# A two-helix binder on the Trp repressor: reading the interface residue by residue

The target is a homolog of the Trp operon repressor, a protein known in bacteria for binding DNA when tryptophan is plentiful. The binder is a minibinder of 92 residues. Everything below is in silico: the structures and the outcomes alike are computed from a model's own scoring of the interface, and nothing has been measured.

Target sequence: MSTTPETADFTEWQQVVDLLRQAALEQKDDVMLKLLLTPDEREALLARVNILHELMNGQRSQRKISELLGVGVATITRGSNELKHQSDDTKEWLASLLKKQQQ

Starting design: SLRRRLRRRNKRLLAEADRRLDAREAAGLDPAINQLIDKTLNELYNLAYEYFGDGEGEDDDDDDGDISDAELLRAAAIFDKLMNIVDKLLNQ

Co-folded model of the target and the binder:
Amino acid sequence: MSTTPETADFTEWQQVVDLLRQAALEQKDDVMLKLLLTPDEREALLARVNILHELMNGQRSQRKISELLGVGVATITRGSNELKHQSDDTKEWLASLLKKQQQ
Amino acid sequence: SLRRRLRRRNKRLLAEADRRLDAREAAGLDPAINQLIDKTLNELYNLAYEYFGDGEGEDDDDDDGDISDAELLRAAAIFDKLMNIVDKLLNQ
Repeated sequence: MSTTPETADFTEWQQVVDLLRQAALEQKDDVMLKLLLTPDEREALLARVNILHELMNGQRSQRKISELLGVGVATITRGSNELKHQSDDTKEWLASLLKKQQQ
Repeated sequence: SLRRRLRRRNKRLLAEADRRLDAREAAGLDPAINQLIDKTLNELYNLAYEYFGDGEGEDDDDDDGDISDAELLRAAAIFDKLMNIVDKLLNQ
């Protein structure tokens, strides 16, 4: 009955991650992503996946990735910086994951 | 601010170098030199983002409040050194 109106029920990033995990386990990941993200945000997410794939592949410079995907170099650089801070284990996992999806 | 002025200057220098590299590529000049310029520009983009930001996000408030002017000037010196290498390569 009593509520705490000054505090949202979901306050931590990990709670969002847990919701996504549960949704995926229930085969509702597509639905959950469509509920959480606008069409523009989904398009941006797709672009970010392609950016990560190109950066992990390592064959193209940021300039060439920008030209290929039609996104600003600043977006590529932001992704490169975030990837640089990841562990080697995470990078190897991501590379393997993305390669499997291409097959 | 010093950070904002360096960001603007570095963006201008990178944009000019990018245009010059595009011109070299269109002219069919030495591909090995073009690749080296491109690789060096990658490092410059990463350096510029790390220390000066891109001005696009929510950095207008108080981005990396712990980066001192001394650190910004040291990063700018490294940027300038790499940009000088790019300039010399562009003239090849």

How does the starting design sit? Two of its helices do most of the work. On helix 1, the binder's D18, D22 and E25 form salt bridges with the target's R63, E25 also reaches the target's K64, and L21 packs against R63. On helix 2, D38 hydrogen-bonds to the target's S61 and pairs with R63, while N42 and N46 meet Q62. Farther along, Y45 rests on the target's V73, Y49 covers T77, R78 and N81, and E50 pairs with K84. In the loop beyond, D54 pairs with R78.

Notice the pattern: a mostly acidic binder surface faces a target patch rich in arginine and lysine. In each round, replacements are made on the best design so far, which we call the baseline. Try to guess each outcome before reading on.

## Where the two helices meet S61 and R63

What happens if this corner changes at three places at once, with E25S on helix 1 and D38Y and L41M on helix 2? In the baseline, E25 forms salt bridges with the target's R63 and K64. D38 hydrogen-bonds to S61, packs on it and pairs with R63, while L41 makes only slight contact with R63. Together, the three replacements are predicted to destabilize the complex severely, so the baseline stays as it is. The model no longer finds a dependable placement for the binder, which means no new contacts can be read. A likely reason is that two negative charges facing a basic patch disappear together, though the round cannot divide the blame among the three.

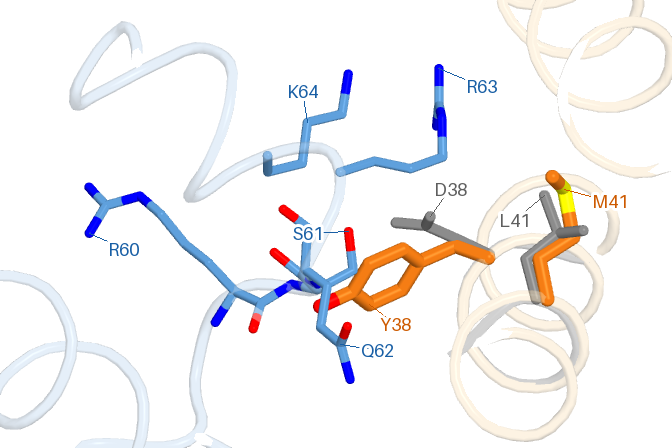
Close-up of D38Y and L41M, with the variant laid onto the earlier design's pose: old side chains in gray, new ones in orange, and the target's R60, S61, Q62, R63 and K64 in blue. Dashes in these pictures mark polar contacts in a single prediction; the text goes by what most predictions agree on, which may be fewer bonds.

Now a much smaller change: does it matter whether position 42, on helix 2, carries an amide or an acid? The replacement is N42D. The asparagine packs on the target's S61 and Q62, and its side chain hydrogen-bonds to the backbone of Q62. With aspartate, the modelled interaction gets stronger, and N42D joins the baseline. Yet the listed contacts are the same as before, so they do not explain the gain. What does differ is a new negative charge in the neighborhood of the target's R63, and that may be what helps.

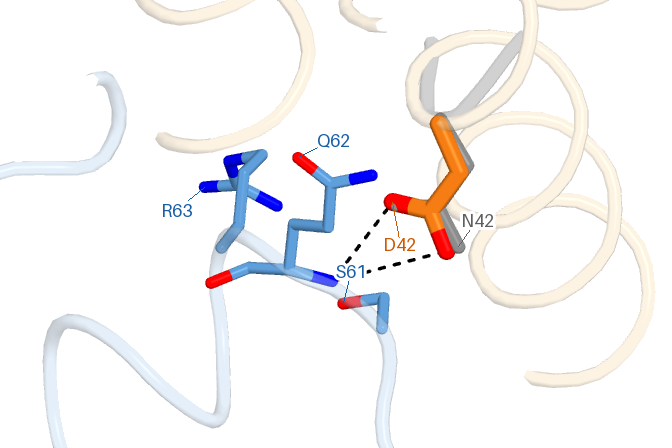
Close-up of N42D beside the target's S61, Q62 and R63.

Can a residue matter if it hardly meets the target? Consider L41D on helix 2, where the leucine only grazes the target's R63. This single replacement is expected to hurt binding badly, and the baseline is unchanged. The model loses its confident placement of the binder altogether. Since L41 offers the target so little, its main job is probably within the binder, where a greasy side chain would suit a packed interior and a charged one would not.

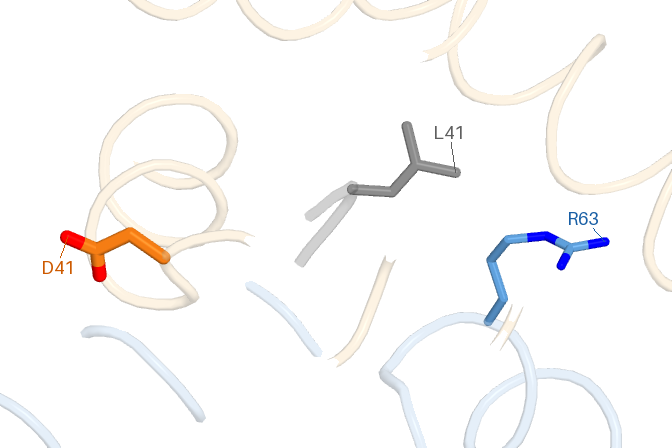
Close-up of L41D near the target's R63, with the variant laid onto the earlier design's pose.

## Along helix 2 toward T77, R78 and N81

How much do the acids and the tyrosine contribute when they change together? This round combines E25Q on helix 1 with Y49F and E50Y on helix 2. E25 holds salt bridges to the target's R63 and K64, Y49 packs on T77, R78 and N81, and E50 pairs with K84. The combination is expected to reduce affinity by a large margin, and the baseline stands. Q25 keeps only a slight touch on R63, F49 still covers T77 and R78 but not N81, and Y50 just brushes N81. The binder's N46 also loses a hydrogen bond to N81. The loss of two acids that had paired with basic target residues is a plausible cause, but the three effects are not separated.

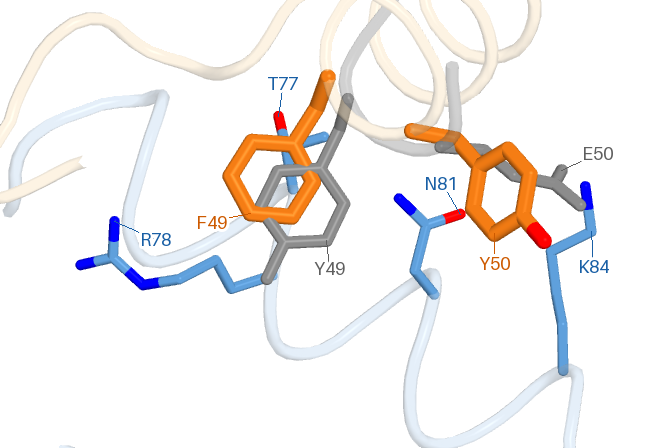
Close-up of Y49F and E50Y, with the target's T77, R78, N81 and K84.

What if position 49 gives up its aromatic ring entirely? The replacement is Y49Q, alone, and the tyrosine it removes packs on the target's T77, R78 and N81. Glutamine is predicted to stabilize the complex, and Y49Q is carried forward. The new side chain still packs on T77 and R78, and it now hydrogen-bonds to N81. Nearby, the binder's N46 exchanges its side-chain hydrogen bond to N81 for one from its backbone, and packs on N81 as well, while E50 gains a hydrogen bond to the target's H85. It seems that a polar side chain of this length suits the polar N81 better than a ring does.

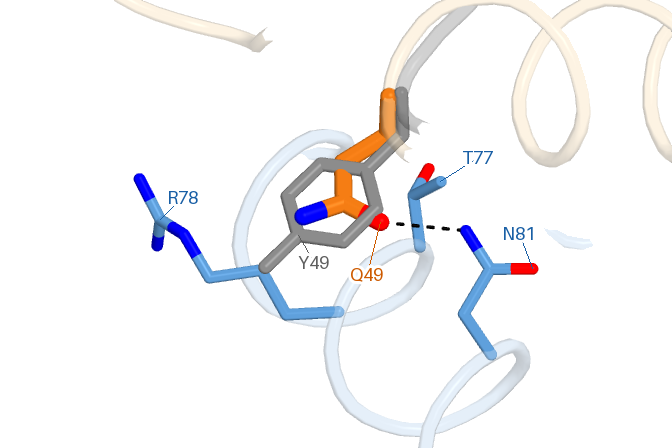
Close-up of Y49Q against the target's T77, R78 and N81.

Would an aromatic ring do better at 49 now that the surroundings have shifted? Here Q49F comes with N46S, also on helix 2, and A77E on helix 3. In the baseline, Q49 packs on T77 and R78 and bonds to N81. N46 hydrogen-bonds through its side chain to the target's Q62 and S80, and it meets N81 through both its backbone and packing. The binder's A77 has no steady contact with the target. The trio is expected to hurt, and the baseline is kept. F49 packs on T77 and R78 but has no hydrogen bond to N81. S46 keeps the backbone bond to N81 and forms side-chain bonds to N81 and K84, but no longer reaches Q62 or S80. E77 finds nothing steady to touch, and the binder's E50 loses its bond to H85. Phenylalanine's side chain cannot hydrogen-bond as glutamine's does, which may be part of the loss, though any of the three could contribute.

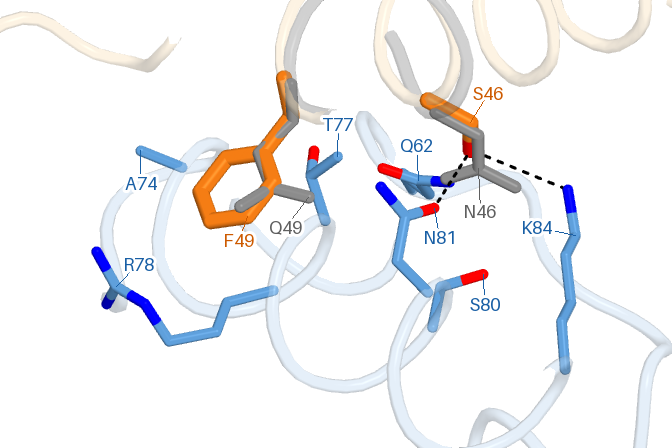
Close-up of N46S and Q49F, with the target's Q62, A74, T77, R78, S80, N81 and K84.

## From S61 to H85, and back to R63

What is left at position 38 if the side chain is removed? D38G does this on helix 2, taking away an aspartate that hydrogen-bonds to the target's S61, packs on it and pairs with R63. The modelled interaction gets weaker, so the aspartate remains in the baseline. Glycine merely skims S61. Elsewhere, the binder's Y45 no longer packs on the target's Q62 and R63, and E50 loses its hydrogen bond to H85. The simplest reading is that glycine has no charge to offer R63.

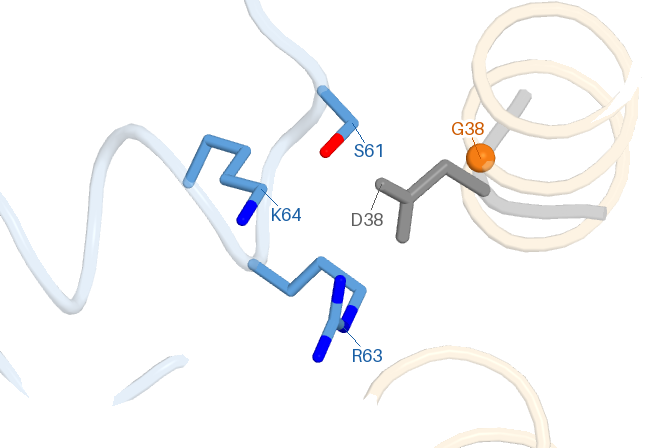
Close-up of D38G beside the target's S61, R63 and K64.

Can a large aromatic stand in for an acid at the far end of helix 2? The replacement is E50W, where the glutamate currently hydrogen-bonds to the target's H85. The predicted binding is about the same, and the baseline does not change. The tryptophan packs on N81 and H85 instead. Its broad surface perhaps makes up for the hydrogen bond it gives away.

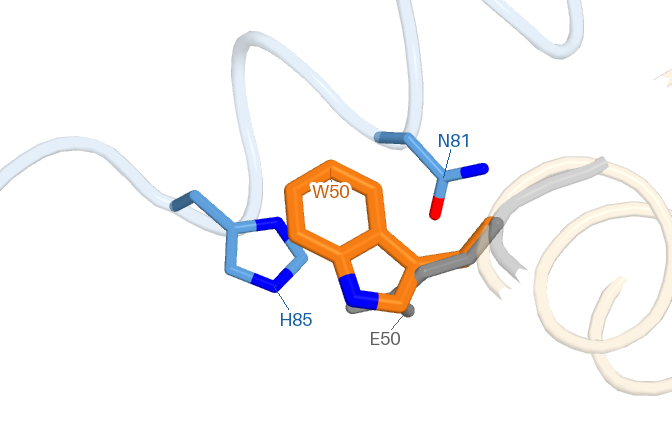
Close-up of E50W against the target's N81 and H85.

Back on helix 1, does the patch against R63 need to be greasy? L21N tests a leucine that packs on that target arginine. The swap is predicted to destabilize the complex, and L21 stays. N21 has only a faint contact with R63. The binder's D38 also loses its hydrogen bond to S61, and Y45 its packing on Q62. Asparagine is smaller and more polar than leucine, so it probably covers the long arginine side chain less well.

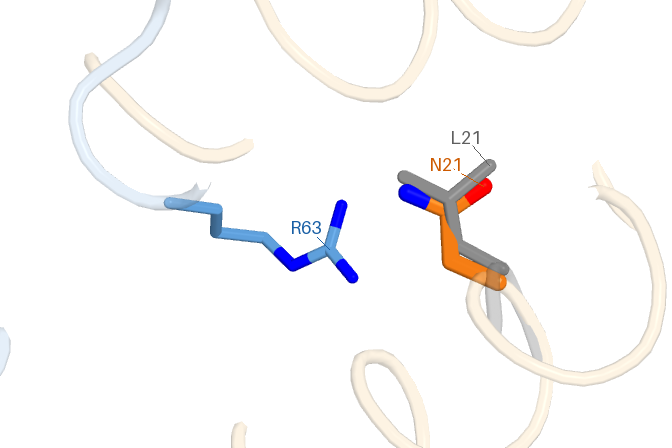
Close-up of L21N at the target's R63.

What if position 21 stays greasy while its neighbor changes charge? This round joins L21I and D22K on helix 1 with E50W on helix 2. L21 packs on the target's R63. D22 pairs with R63 but also lies near the target's E67, a like charge. E50 bonds to H85. The combination is expected to enhance affinity, and all three replacements enter the baseline. I21 still packs on R63, K22 touches it only lightly, and W50 packs on N81 and H85. The binder's D38 now packs on R63 too. Removing a negative charge from beside E67 may help, but the round does not isolate it. E50W made no clear difference alone, so it is unlikely to explain the gain unaided.

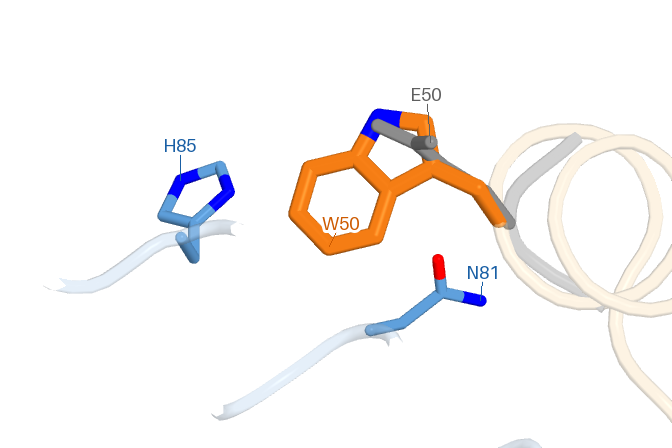
Close-up of E50W from the combined round, with the target's N81 and H85.

## Charge on helix 1, at position 42 and in the loop by R78

Which way should the charges point? Consider E25R on helix 1, D42K on helix 2 and E56I in the loop. E25 pairs with the target's R63 and K64, although it also sits near the like-charged E67. D42 packs on S61 and Q62 and bonds to the backbone of Q62, while E56 packs on R78. Together, these replacements are predicted to destabilize the complex drastically, and none is kept. The model offers no trustworthy pose, so the new contacts are unknown. Putting positive side chains near a basic patch invites repulsion, which is the likeliest cause, though no single replacement can be held responsible.

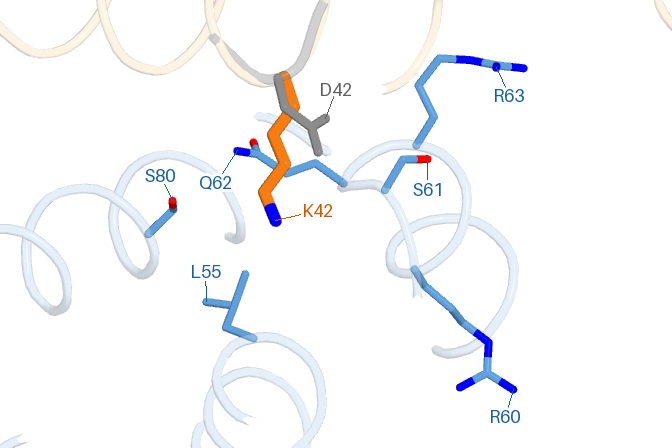
Close-up of D42K, with the variant laid onto the earlier design's pose, and the target's L55, R60, S61, Q62, R63 and S80.

Is every salt bridge to R63 equally valuable? D18E, on helix 1, keeps the charge but lengthens the side chain that pairs with that target residue. The expected affinity hardly moves, and the baseline keeps D18. Curiously, E18 has no steady contact with the target at all. Perhaps this salt bridge is dispensable because the binder's E25 and D38 also supply negative charge to R63.

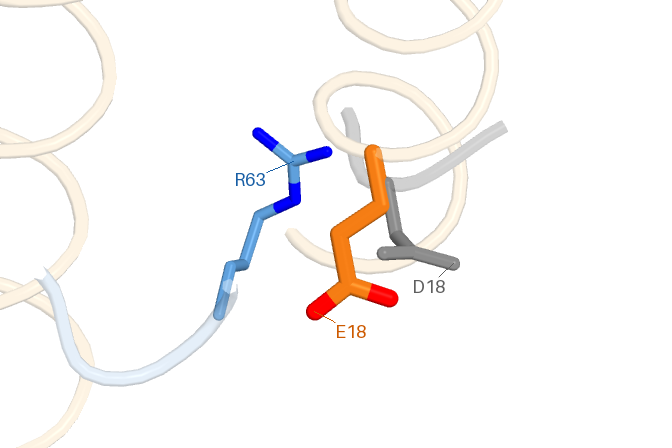
Close-up of D18E near the target's R63.

Does position 22 need its positive charge? K22M removes it from a helix 1 residue that has only a light contact with the target's R63. The outcome is predicted to be level with the baseline, which is left alone. M22 touches R63 just as lightly. A lysine that barely engages the target probably has little to lose, so its positive charge does not seem essential.

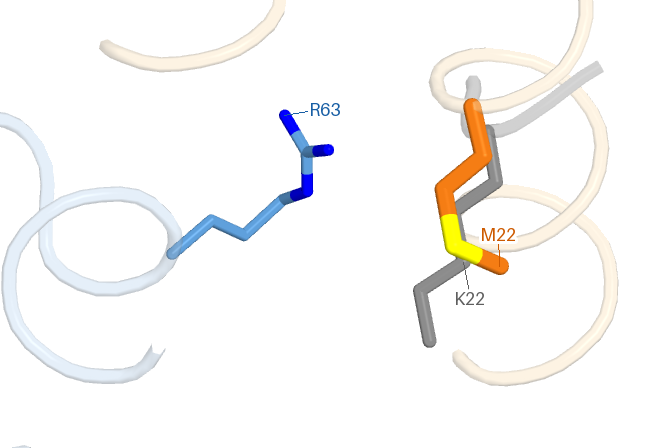
Close-up of K22M beside the target's R63.

And what does E25 contribute by itself? E25S changes only this helix 1 residue, which forms salt bridges with the target's R63 and K64 while lying close to the like-charged E67. The replacement is expected to reduce affinity, and E25 stays in the baseline. S25 has no steady contact with the target, and the binder's D38 stops packing on R63. The attraction to two basic residues apparently outweighs any strain with E67.

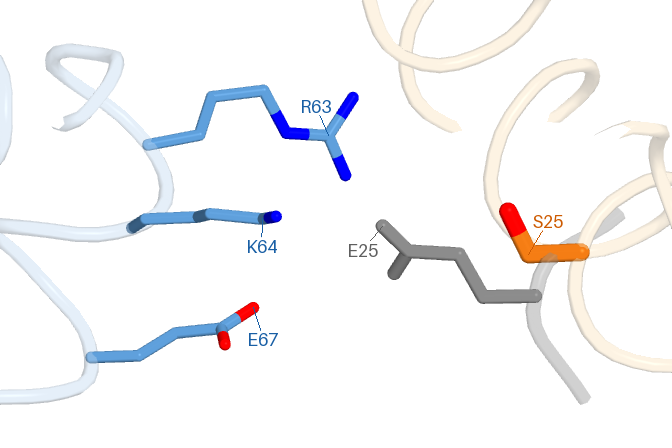
Close-up of E25S, with the target's R63, K64 and E67.

Can the acids shift in length while the loop changes? This round makes D42E on helix 2, with D54Y and E56D in the loop. D42 packs on the target's S61 and Q62 and bonds to the backbone of Q62, D54 pairs with R78, and E56 packs on R78. The set is expected to hurt very badly, and the baseline survives intact. Once more, the model cannot place the binder with confidence. Tyrosine gives up the negative charge that faced R78, which may contribute, but the three changes remain tangled.

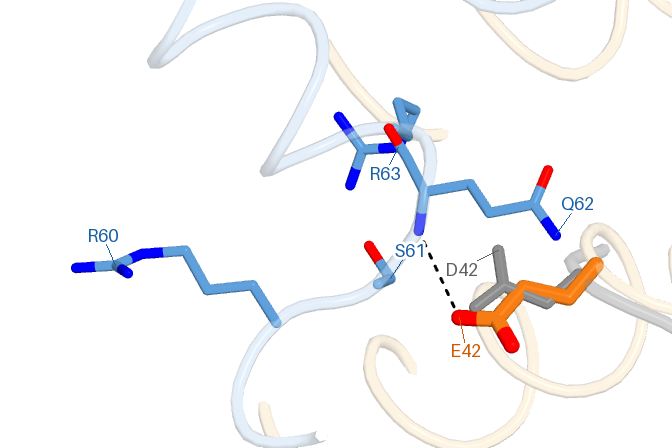
Close-up of D42E near the target's R60, S61, Q62 and R63.

## Helix 2 and the loop, revisited

What if helix 2 changes at three contact positions together, with D38P, D42A and W50T? D38 bonds to the target's S61, packs on S61 and R63, and pairs with R63. D42 packs on S61 and Q62 and holds the backbone of Q62, and W50 packs on N81 and H85. The modelled interaction gets far weaker, and the baseline stays. No reliable arrangement emerges from which to read contacts. Proline fits poorly within a helix and could be disruptive here, but losing the other two side chains may matter as well.

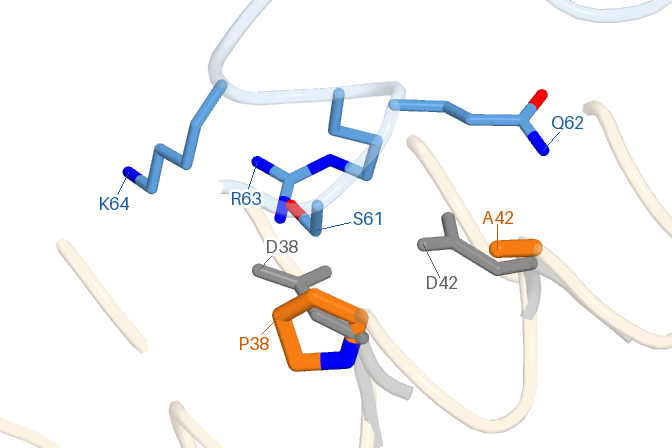
Close-up of D38P and D42A, with the variant laid onto the earlier design's pose, and the target's S61, Q62, R63 and K64.

If charge is what counts at position 38, should glutamate serve as well as aspartate? D38E tests this alone, on a residue that bonds to the target's S61, packs on S61 and R63, and pairs with R63. The longer acid is predicted to destabilize the complex by a wide margin, and D38 remains. Surprisingly, E38 keeps the hydrogen bond, the packing on S61 and the salt bridge. What goes is its packing on R63, along with the binder's D18 salt bridge to R63 and Y45 packing on Q62. These losses look too modest for so large a drop. The extra length may fit poorly, but the contacts do not settle it.

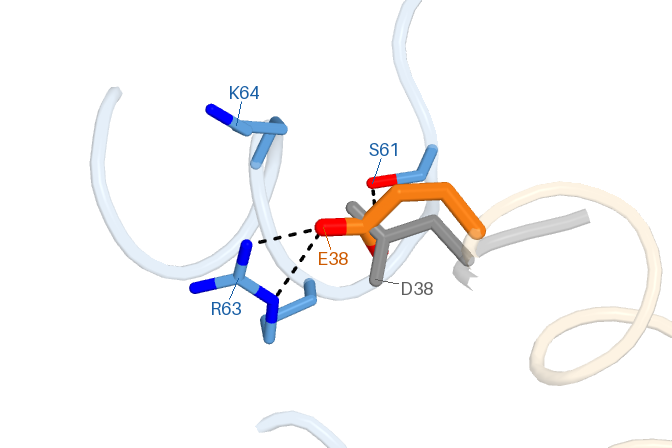
Close-up of D38E with the target's S61, R63 and K64.

Does the loop need its acid at position 56? E56Q swaps a glutamate that packs on the target's R78 for its neutral counterpart. Binding is predicted to be essentially unchanged, and the baseline keeps E56. Q56 lightly touches A74 and R78. The similar size of the two side chains may matter more here than the charge.

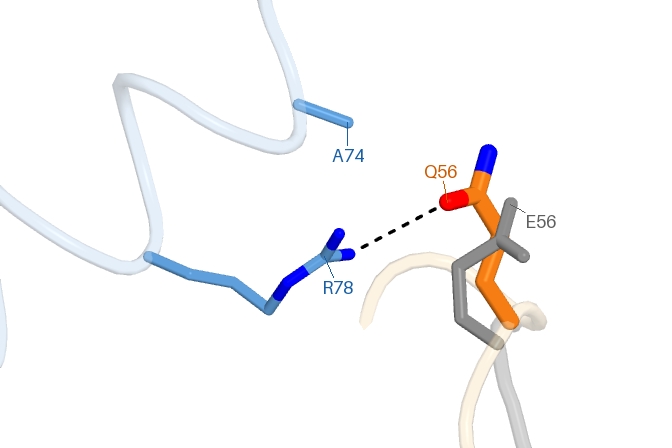
Close-up of E56Q by the target's A74 and R78.

## The final complex

The overall best design is the baseline as it now stands. It differs from the start by L21I, D22K, N42D, Y49Q and E50W, and its predicted improvement over the start is large.

Final design: SLRRRLRRRNKRLLAEADRRIKAREAAGLDPAINQLIDKTLDELYNLAQWYFGDGEGEDDDDDDGDISDAELLRAAAIFDKLMNIVDKLLNQ

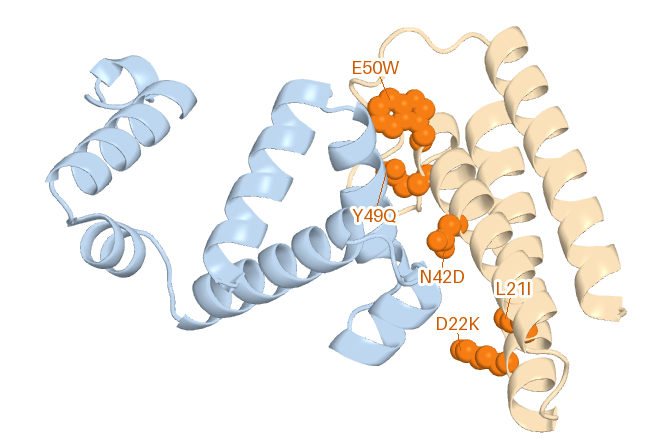
The whole final complex, with the target in pale blue, the binder in pale orange, and the side chains that differ from the start shown as orange spheres.

## What this target wants from a binder

The predictions favor negative charge aimed at the target's R63 and K64. On the binder, E25 and D38 carry much of this. Losing E25's charge alone is expected to hurt, and position 38 appears especially strict: glycine weakens the modelled complex, and even glutamate hurts it greatly. At position 42, aspartate is preferred over asparagine. Lysine, glutamate and alanine there appear only in combinations that fare very badly, so their separate effects remain open.

Beside these acids, position 21 seems to need a greasy side chain against R63. Leucine and isoleucine both pack there, while asparagine is expected to hurt. Position 41 should stay greasy too, even though it scarcely meets the target, and an acid there is especially costly.

Toward the far end, position 49 favors glutamine, which can both pack on T77 and R78 and hydrogen-bond to N81. Phenylalanine appears only in losing combinations. Position 50 accepts glutamate or tryptophan about equally when changed alone. N46 links Q62, S80 and N81, and is probably worth keeping, though its only replacement came with others.

Some positions look forgiving: 18 takes either acid, 22 takes lysine or methionine, and 56 takes glutamate or glutamine. What the predictions advise against is placing positive charge opposite R63 and K64, or assuming that a residue with few target contacts is free to change. They also suggest that matching charge is not enough, since the length of the side chain can matter just as much.